The surface that the binder covers on its target, a nuclear transport factor 2 family protein from unclassified Bradyrhizobium, is formed by helical segments together with a neighbouring strand and loops. It offers greasy patches of alanine, leucine, valine and phenylalanine, with charged and polar side chains set among them. The binder is a nanobody, a single antibody domain that reaches its target mainly through three loops, CDR1 to CDR3. Numbering runs sequentially along each chain.

Target sequence: MNDVTPDVRAFLVLWAQAFNAHDIEKLAALYAPSAVLYGTTSPELHSGAEEIRTYFRNTDSVSFETWRSVRLGDGLVLVVGNYVFSQSSKDDVGTIPARFTLVLCHKDSSCQILHHHSSRRP

Starting nanobody sequence: QVQLVESGGGLVQAGASLRLSCAASGSFPNGIVALGGWYRQAPGKQRELVAAITASGSTTNYADSVKGRFTISRDRAKNMVYLQMNSLKPEDTAVYYCNFFWASGGKPKDSWGQGTQVTVSS

Modelled complex:
Amino acid sequence: MNDVTPDVRAFLVLWAQAFNAHDIEKLAALYAPSAVLYGTTSPELHSGAEEIRTYFRNTDSVSFETWRSVRLGDGLVLVVGNYVFSQSSKDDVGTIPARFTLVLCHKDSSCQILHHHSSRRP
Amino acid sequence: QVQLVESGGGLVQAGASLRLSCAASGSFPNGIVALGGWYRQAPGKQRELVAAITASGSTTNYADSVKGRFTISRDRAKNMVYLQMNSLKPEDTAVYYCNFFWASGGKPKDSWGQGTQVTVSS
């Protein structure tokens, strides 16, 4: 029986829904306990669930644009792509086009982020 | 589609134990389950998280009010999520709801059961 390919679209939709709802518990559940994050708006590496929860305390929204995925073996999937954050500032609504890289670990219909890197699109 | 059916509620005395069960009937076809959980809603109060467990079972989270008394667990083979409730208090009286946060394709789902009543008399 071949390994089940993760449904990357389903994962990104879960991520976007949790992010856009500002639901920290659901969003954090998408990250493995050992996950590391370089976010779009912070120079610091956030390591582990507690630091990652601290990073995501904002009111922005996200829309995924395009992505590609590559199987790395052993239940690992690399996902690279673009998304756009919409800022909900008091004075203005802005957008931050960004690029992301995710390393996903997929086992038994379970899928979590091991690494997340996000940077502004030049 | 997925139907969630809770069972195991009832009327008990303070200090007793109950075990709630949540059966996910149907299937999560080509879907990713991120989080299963139990929520409760007391009369006149907002629904609150009681316990959550990642789909892999690797991470659990509990409300402060139930830590050390309640245990969430999952039987992946049977598509079951359980809540073992020990040392029950009158304050635990509520309708308890099972929840799964999941997606298939491009559609995120936040599936809820109909609830099971737990009443703890003093």

The structures and binding outcomes described here were all predicted by computation; none was measured.

In the starting model, I32 and L35 of CDR1 lay against the target's helices, I32 on D7, F11 and L14 and also on strand residue C111, L35 on K26 and A29. In CDR2, T54 packed on A29, and N61 hydrogen-bonded to E25. CDR3 supplied F101, over L14, Q17, A18 and K26; A103, on A10 and L14; P108, on V13 and Q17; and D110, in a salt bridge with K26. Framework residue R76 formed a second salt bridge, with D108. Each candidate below was compared with the running best, which at first was this starting design.

Against the running best, the first candidate, I32→V, S56→A, T59→A and D110→T, was predicted to be a poorer binder, and the starting design was kept. I32 had filled a greasy spot between D7, F11, L14 and C111, while S56 and T59 made only light contacts, with S110 and Q112 and with P33. D110 had paired with K26. The model gave no reliable placement for the replacements. Threonine carries no charge, so losing the partner for K26 may have contributed.

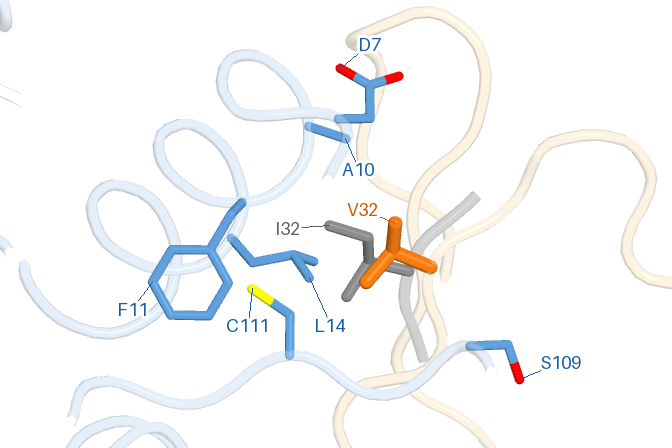
Binder mutation I32→V beside target residues D7, A10, F11, L14, S109 and C111, with the old side chain gray, the new one orange and the target blue. In every panel, a dashed line is a polar contact in that particular model; the text follows the consensus of the predictions, so the two can differ.

Under the G105→T, P108→S variant, interaction with the target was predicted to be strongly disfavoured, so the start remained the running best. Both residues sit in CDR3. G105 lightly touched the target's D7 and R9, and P108 packed on V13 and Q17. The new contacts could not be read with confidence. Serine is smaller and more polar than proline, which probably suits V13 less well, but the two mutations were not separated.

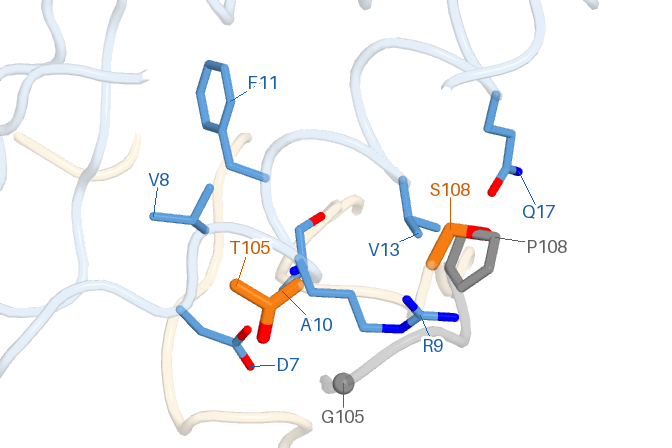
Binder mutations G105→T and P108→S, laid onto the earlier design's pose, near target residues D7, V8, R9, A10, F11, V13 and Q17.

The next candidate combined L35→V in CDR1 with G105→P, G106→V and D110→P in CDR3; binding was predicted to drop sharply, and the running best did not change. L35 had covered K26 and A29, G105 and G106 had grazed the helix around R9, and D110 had held K26 by charge. Where the new side chains would sit was unclear. Proline cannot replace the acid's charge, a likely cost at K26, though any of the four changes could have done harm.

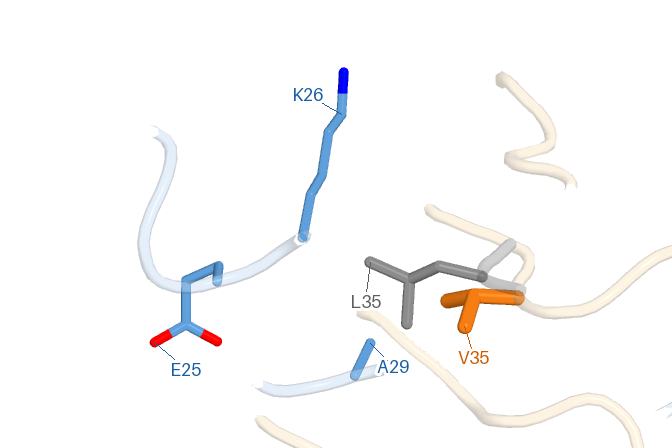
Binder mutation L35→V, laid onto the earlier design's pose, near target residues E25, K26 and A29.

For the pair I32→F and F101→W, the model predicted a gain in affinity, and this variant became the running best. F32 kept F11, L14 and C111, gave up D7 and added S110. W101 kept L14, A18 and K26, extended to L30 and hydrogen-bonded to Q17. L35 no longer packed on K26 but stayed on A29. Tryptophan is larger than phenylalanine and, unlike it, has a side chain that can hydrogen-bond, which may explain the richer contacts at 101. The pair was tested together, so neither mutation can claim the gain.

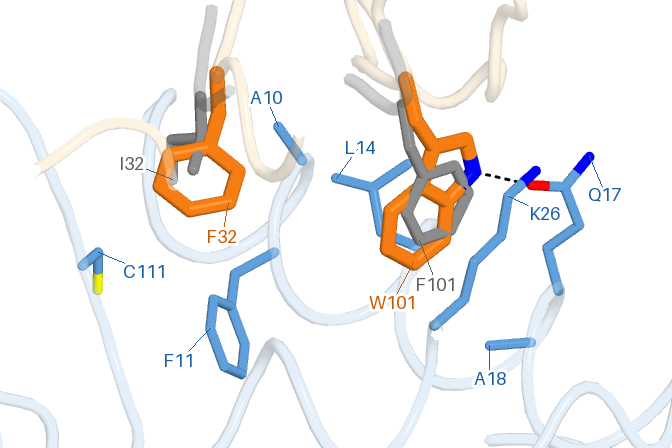
Binder mutations I32→F and F101→W beside target residues A10, F11, L14, Q17, A18, K26 and C111.

The variant F32→Y, L35→F, S56→E and A103→G was scored against the new running best, and its predicted binding was judged much worse; it was dropped. F32 had packed on F11, L14, S110 and C111, L35 on A29, and A103 on A10 and L14, while S56 had only brushed S110. No trustworthy view of the new contacts emerged. Glycine has no side chain to cover A10 and L14, a plausible part of the loss, but the larger changes at 32 and 35 and the new charge at 56 are equally open to blame.

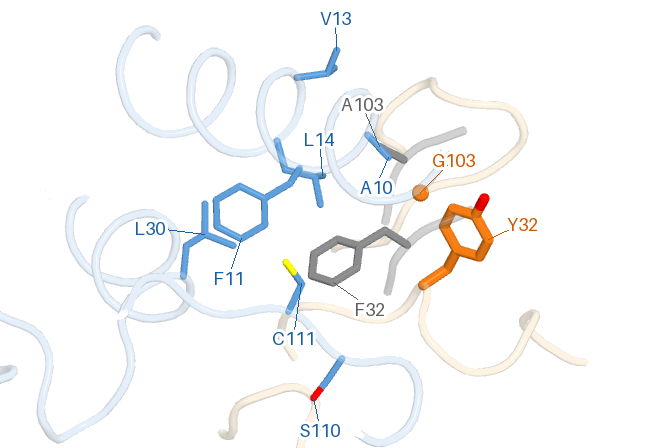
Binder mutations F32→Y and A103→G near target residues A10, F11, V13, L14, L30, S110 and C111.

Predicted affinity for F32→I, T59→S, G106→D and K107→Q was greatly improved, and this candidate was carried forward with W101 still in place. I32 packed on D7, A10, L14 and C111, trading F11 and S110 for D7 and A10. S59 still touched P33 but no longer Q112. D106 stayed in light contact with R9 and V13, and Q107 with V13. Elsewhere, the backbone of V33 hydrogen-bonded to that of S109, T54 packed on A29, and S58 packed on P33. An acid near R9 is favourable by charge, so D106 may have helped; the four mutations were never separated.

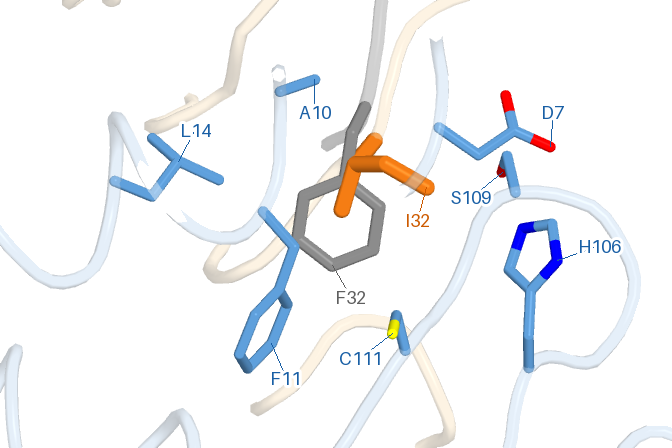
Binder mutation F32→I beside target residues D7, A10, F11, L14, H106, S109 and C111.

Against the running best, A34→F, S104→M, G105→Q and P108→N was predicted to be a far poorer binder and was not kept. A34, in CDR1, had lightly touched L14 and L30. In CDR3, S104 had brushed A10, G105 had lain near R9, A10 and V13, and P108 had packed on V13 and Q17. The model did not place the new residues reliably. Three of the four changes put a much larger side chain where a small one had fitted, so crowding is a reasonable suspicion.

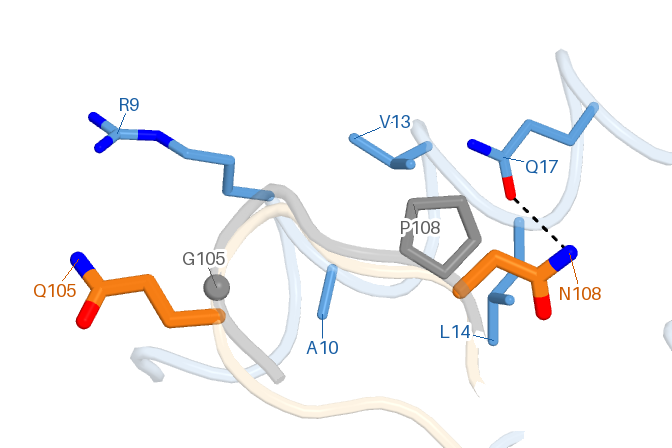
Binder mutations P108→N and G105→Q near target residues R9, A10, V13, L14 and Q17.

Under the I32→F, W102→Y variant, interaction with the target was predicted to be disfavoured, and the running best stood. F32 gained F11 and S110 but lost D7 and A10. Y102, in CDR3, made the same slight contact with L14 as W102 had. R76 added packing on D108, while the backbone hydrogen bond between V33 and S109 disappeared. Losing that bond may have mattered, but the contacts do not show which mutation was responsible.

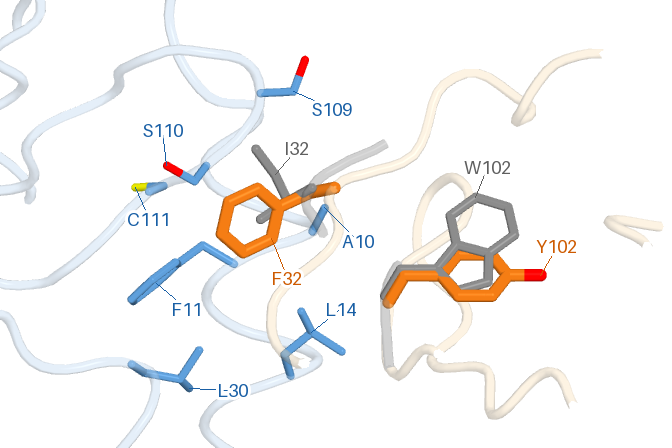
Binder mutations I32→F and W102→Y beside target residues A10, F11, L14, L30, S109, S110 and C111.

The following candidate carried G31→Y in CDR1 and T54→V, A55→V and S59→V in CDR2; its binding was predicted to drop sharply, and it was set aside. All four positions kept their old neighbours: 31 near S109, 54 on A29, 55 near S110 and 59 near P33. R76 also packed on D108. The visible cost was at S58, which lost both its packing on P33 and its hydrogen bond to Q112. The loss of that polar contact may explain part of the fall.

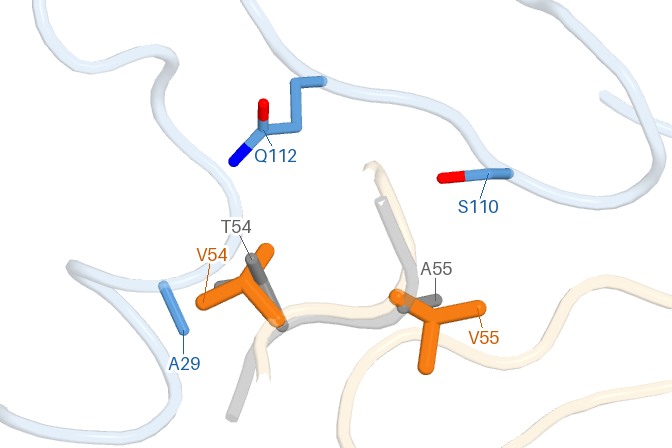
Binder mutations T54→V and A55→V beside target residues A29, S110 and Q112.

For V33→I, T54→G, A103→P and D106→S, the model predicted a large loss of affinity, and the running best was unchanged. V33 had contributed a backbone hydrogen bond to S109, T54 had packed on A29, A103 on A10 and L14, and D106 had skirted R9 and V13. The replacements had no dependable pose. Glycine offers no side chain to cover A29, and serine lacks the charge that could favour R9; either may have contributed.

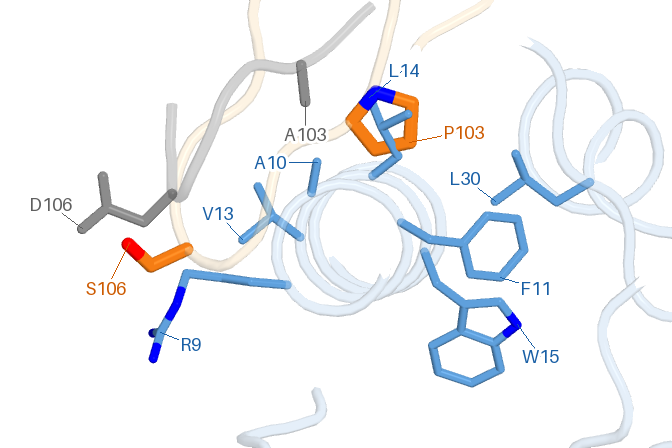
Binder mutations A103→P and D106→S, laid onto the earlier design's pose, near target residues R9, A10, F11, V13, L14, W15 and L30.

The T54→H, W101→R, G105→L and D110→G variant was scored against the running best, and its predicted binding was judged much worse, so it went no further. W101 had covered L14, A18, K26 and L30 and hydrogen-bonded to Q17, D110 had paired with K26, T54 had packed on A29, and G105 had lightly met R9, A10 and V13. The new arrangement was too uncertain to read. Still, the changes at 101 and 110 bring a positive charge towards K26 and remove a negative one, which would be expected to be unfavourable.

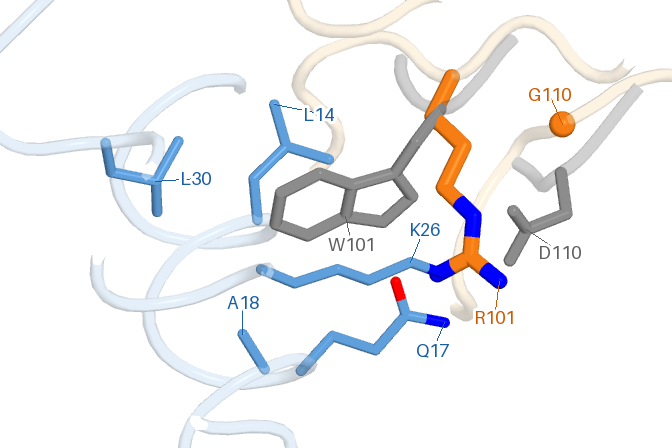
Binder mutations W101→R and D110→G, laid onto the earlier design's pose, near target residues L14, Q17, A18, K26 and L30.

Predicted affinity for G31→S, A34→V, L35→E and D106→N was badly compromised, and the earlier design was retained. L35 had packed on A29; G31 had only brushed S109, A34 had touched L14 and L30 lightly, and D106 had done the same with R9 and V13. Contacts after the change could not be assigned. Glutamate puts a charge where a greasy side chain had met an alanine, a likely handicap, although the other three mutations also remain suspects.

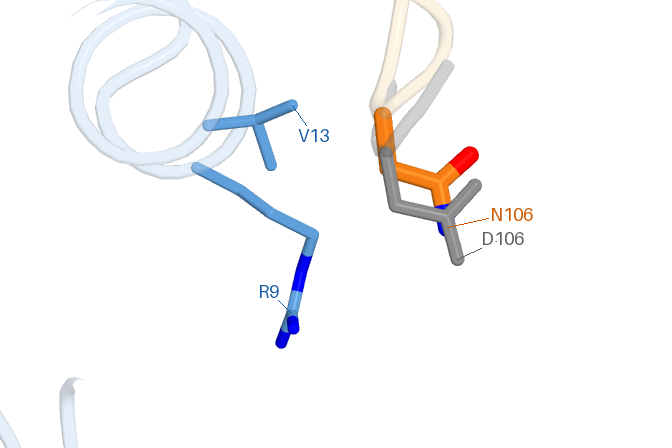
Binder mutation D106→N near target residues R9 and V13.

Against the running best, A34→Y, S59→L, D106→V and Q107→Y was predicted to be a much poorer binder, and it was discarded. Each original residue made only slight contact: A34 with L14 and L30, S59 with P33, D106 with R9 and V13, and Q107 with V13. The modelled positions of the replacements were not reliable. All four new side chains are larger, and the acid near R9 is gone; both could weigh against the variant.

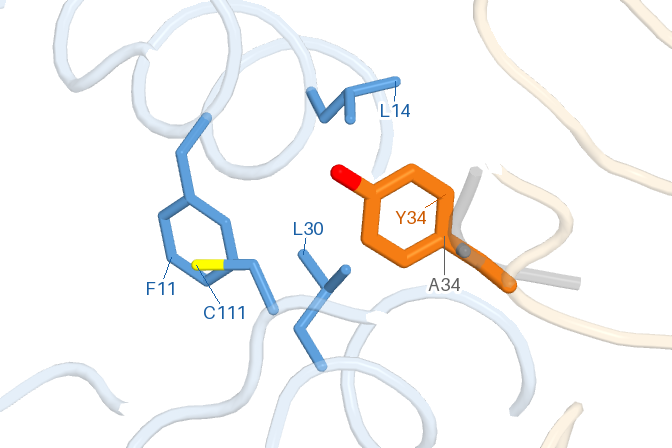
Binder mutation A34→Y near target residues F11, L14, L30 and C111.

Under the S56→A, S59→A, W101→F and D106→S variant, interaction with the target was predicted to be strongly disfavoured, and the running best held its place. F101 kept L14, A18 and K26 and packed on Q17, but lost L30 and the hydrogen bond to Q17. A56 no longer touched Q112, A59 had no steady contact, and S106 packed on R9. The V33 bond to S109, the S58 packing on P33 and the R76 salt bridge with D108 also vanished. Phenylalanine cannot make tryptophan's side-chain hydrogen bond, which probably accounts for some of the loss.

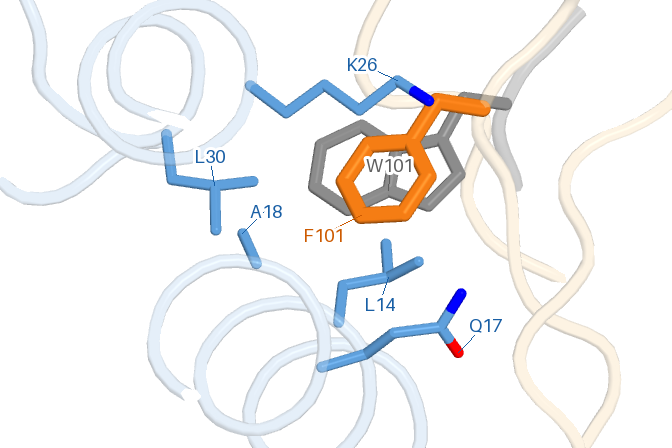
Binder mutation W101→F beside target residues L14, Q17, A18, K26 and L30.

The next candidate, I32→Y, V33→I, T54→S and W101→F, was predicted to bind far more weakly, and it was not adopted. Y32 packed on F11, L14 and C111 and hydrogen-bonded to the backbone of C111, but left D7 and A10. I33 lost the bond to S109, S54 exchanged A29 for a faint touch on Q112, and F101 again lacked L30 and the hydrogen bond to Q17. S58 came off P33. New contacts from L49 to E25 and from N99 to K26 did not compensate in the prediction, perhaps because so many established ones were lost.

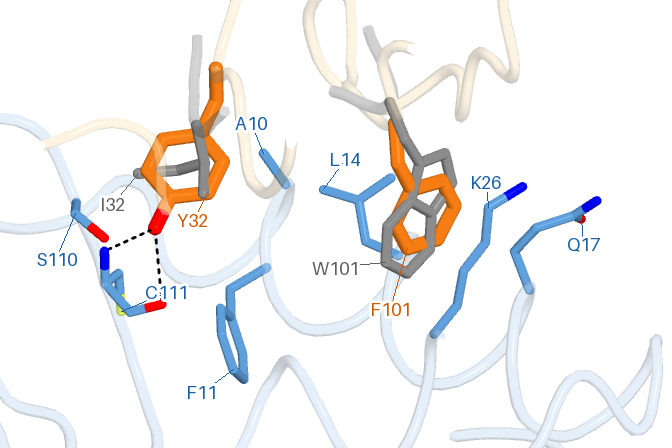
Binder mutations I32→Y and W101→F beside target residues A10, F11, L14, Q17, K26, S110 and C111.

For L35→Q with W102→Y, the model predicted a loss of affinity, and the running best survived. Q35 only skimmed K26 and A29, where L35 had packed on A29. Y102 kept the same faint contact with L14. Glutamine is more polar than leucine and so probably suits A29 less well, but the change at 102 cannot be excluded as a cause.

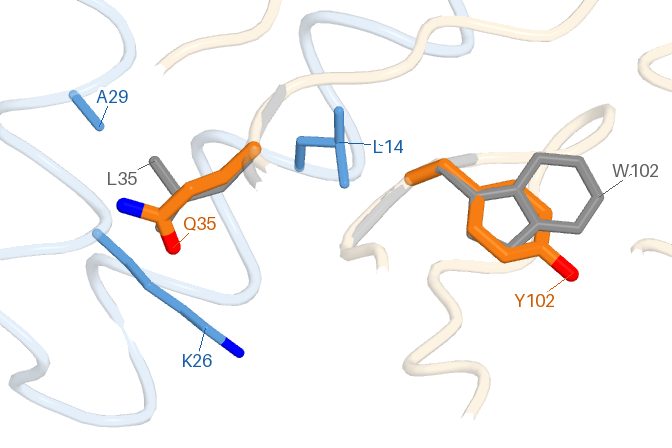
Binder mutations L35→Q and W102→Y beside target residues L14, K26 and A29.

The I32→F, L35→Q variant was scored against the running best, and its predicted binding was judged much worse; it was rejected. F32 packed on A10, F11, L14 and C111 but lost D7, and Q35 again made only light contact with K26 and A29. The V33 bond to S109, the S58 packing on P33 and the R76 salt bridge with D108 were all absent. The weaker greasy contact at 35 may have contributed; the contacts do not show why the wider losses followed.

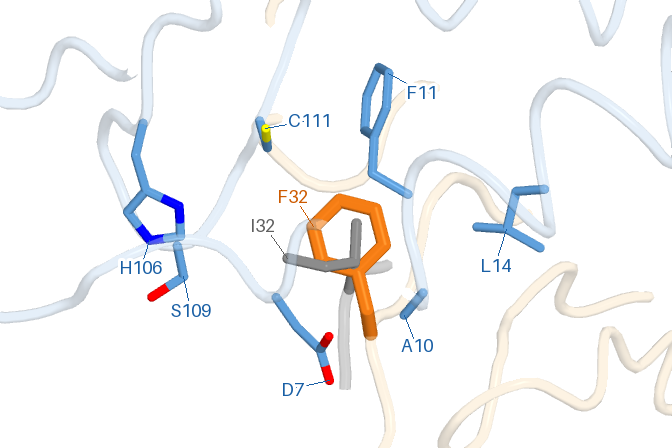
Binder mutation I32→F beside target residues D7, A10, F11, L14, H106, S109 and C111.

Predicted affinity for S58→L and A103→M was severely compromised, and the running best was kept. L58 still packed on P33 but lost the hydrogen bond to Q112, which leucine's side chain cannot make. M103 kept A10 and L14 and added V13. Meanwhile I32 lost its packing on C111, and V33 its bond to S109. More contact at 103 therefore did not bring a better prediction, and the lost hydrogen bond at 58 is one likely reason.

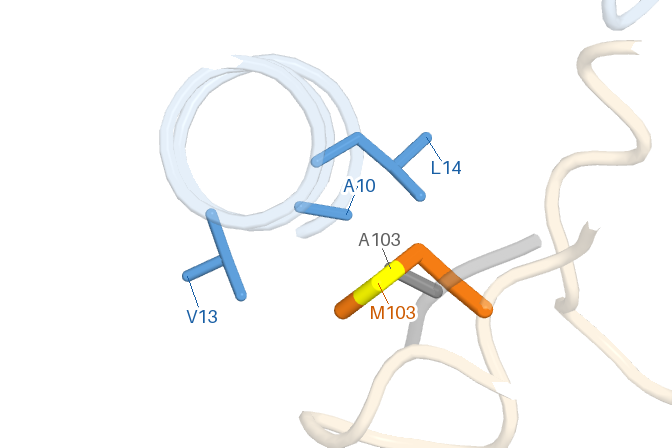
Binder mutation A103→M beside target residues A10, V13 and L14.

The overall best was the design that combined W101 with I32, S59, D106 and Q107. It differs from the start by F101→W, T59→S, G106→D and K107→Q, and it was predicted to bind far better than the start, with moderate confidence in its modelled interface.

Best design sequence: QVQLVESGGGLVQAGASLRLSCAASGSFPNGIVALGGWYRQAPGKQRELVAAITASGSSTNYADSVKGRFTISRDRAKNMVYLQMNSLKPEDTAVYYCNFWWASGDQPKDSWGQGTQVTVSS

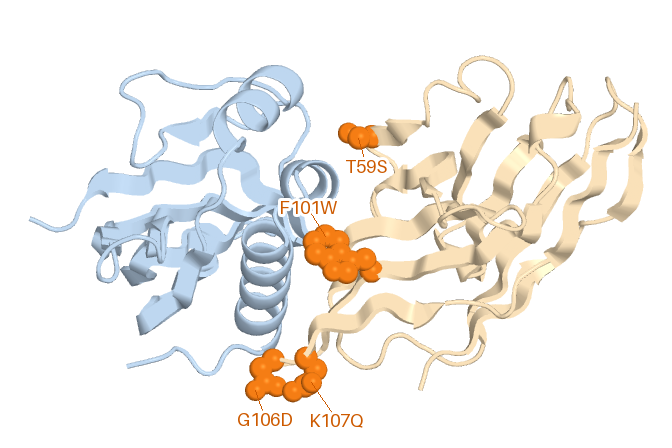
The whole complex, with the target pale blue, the binder pale orange and the side chains that differ from the start shown as orange spheres.

The predictions favor a binder that meets this target's greasy helical surface with well-fitted side chains and answers its charges at the edges. No mutation was tested alone, so each lesson is a tendency. At 101, a large aromatic that can also hydrogen-bond looks best: tryptophan covers L14, A18, K26 and L30 and reaches Q17, while candidates with phenylalanine or arginine in its place fared far worse. At 32, isoleucine fits D7, A10, L14 and C111. Phenylalanine there was part of one improvement, but the later change back to isoleucine came with a larger one, and candidates that restored phenylalanine then lost ground.

Position 35 favors leucine against A29; valine, phenylalanine, glutamate and glutamine all appeared in weaker candidates. Position 103 favors alanine beside A10 and L14, since glycine, proline and methionine all came with large losses. Proline at 108 suits V13 and Q17 better than the polar serine or asparagine did, as far as mixed candidates can tell. Threonine at 54, on A29, is also worth keeping.

For charge, an acid at 110 should be kept for K26, as every candidate without it was predicted to be weaker. An acid at 106, near R9, belongs to the best design, and its later replacements all accompanied large losses. R76 opposite D108 and N61 opposite E25 were never varied, so their value is inferred from the model alone. Serine at 58 should keep its hydrogen bond to Q112, and the backbone at 33 its bond to S109.

What to avoid follows from this: bulky side chains at 34 and 105, where every replacement tried was larger and came with a loss; polar or charged residues at 35; and removal of the acids facing K26 and R9. Extra contacts alone are a poor guide, because several candidates gained some and were still predicted to bind less well.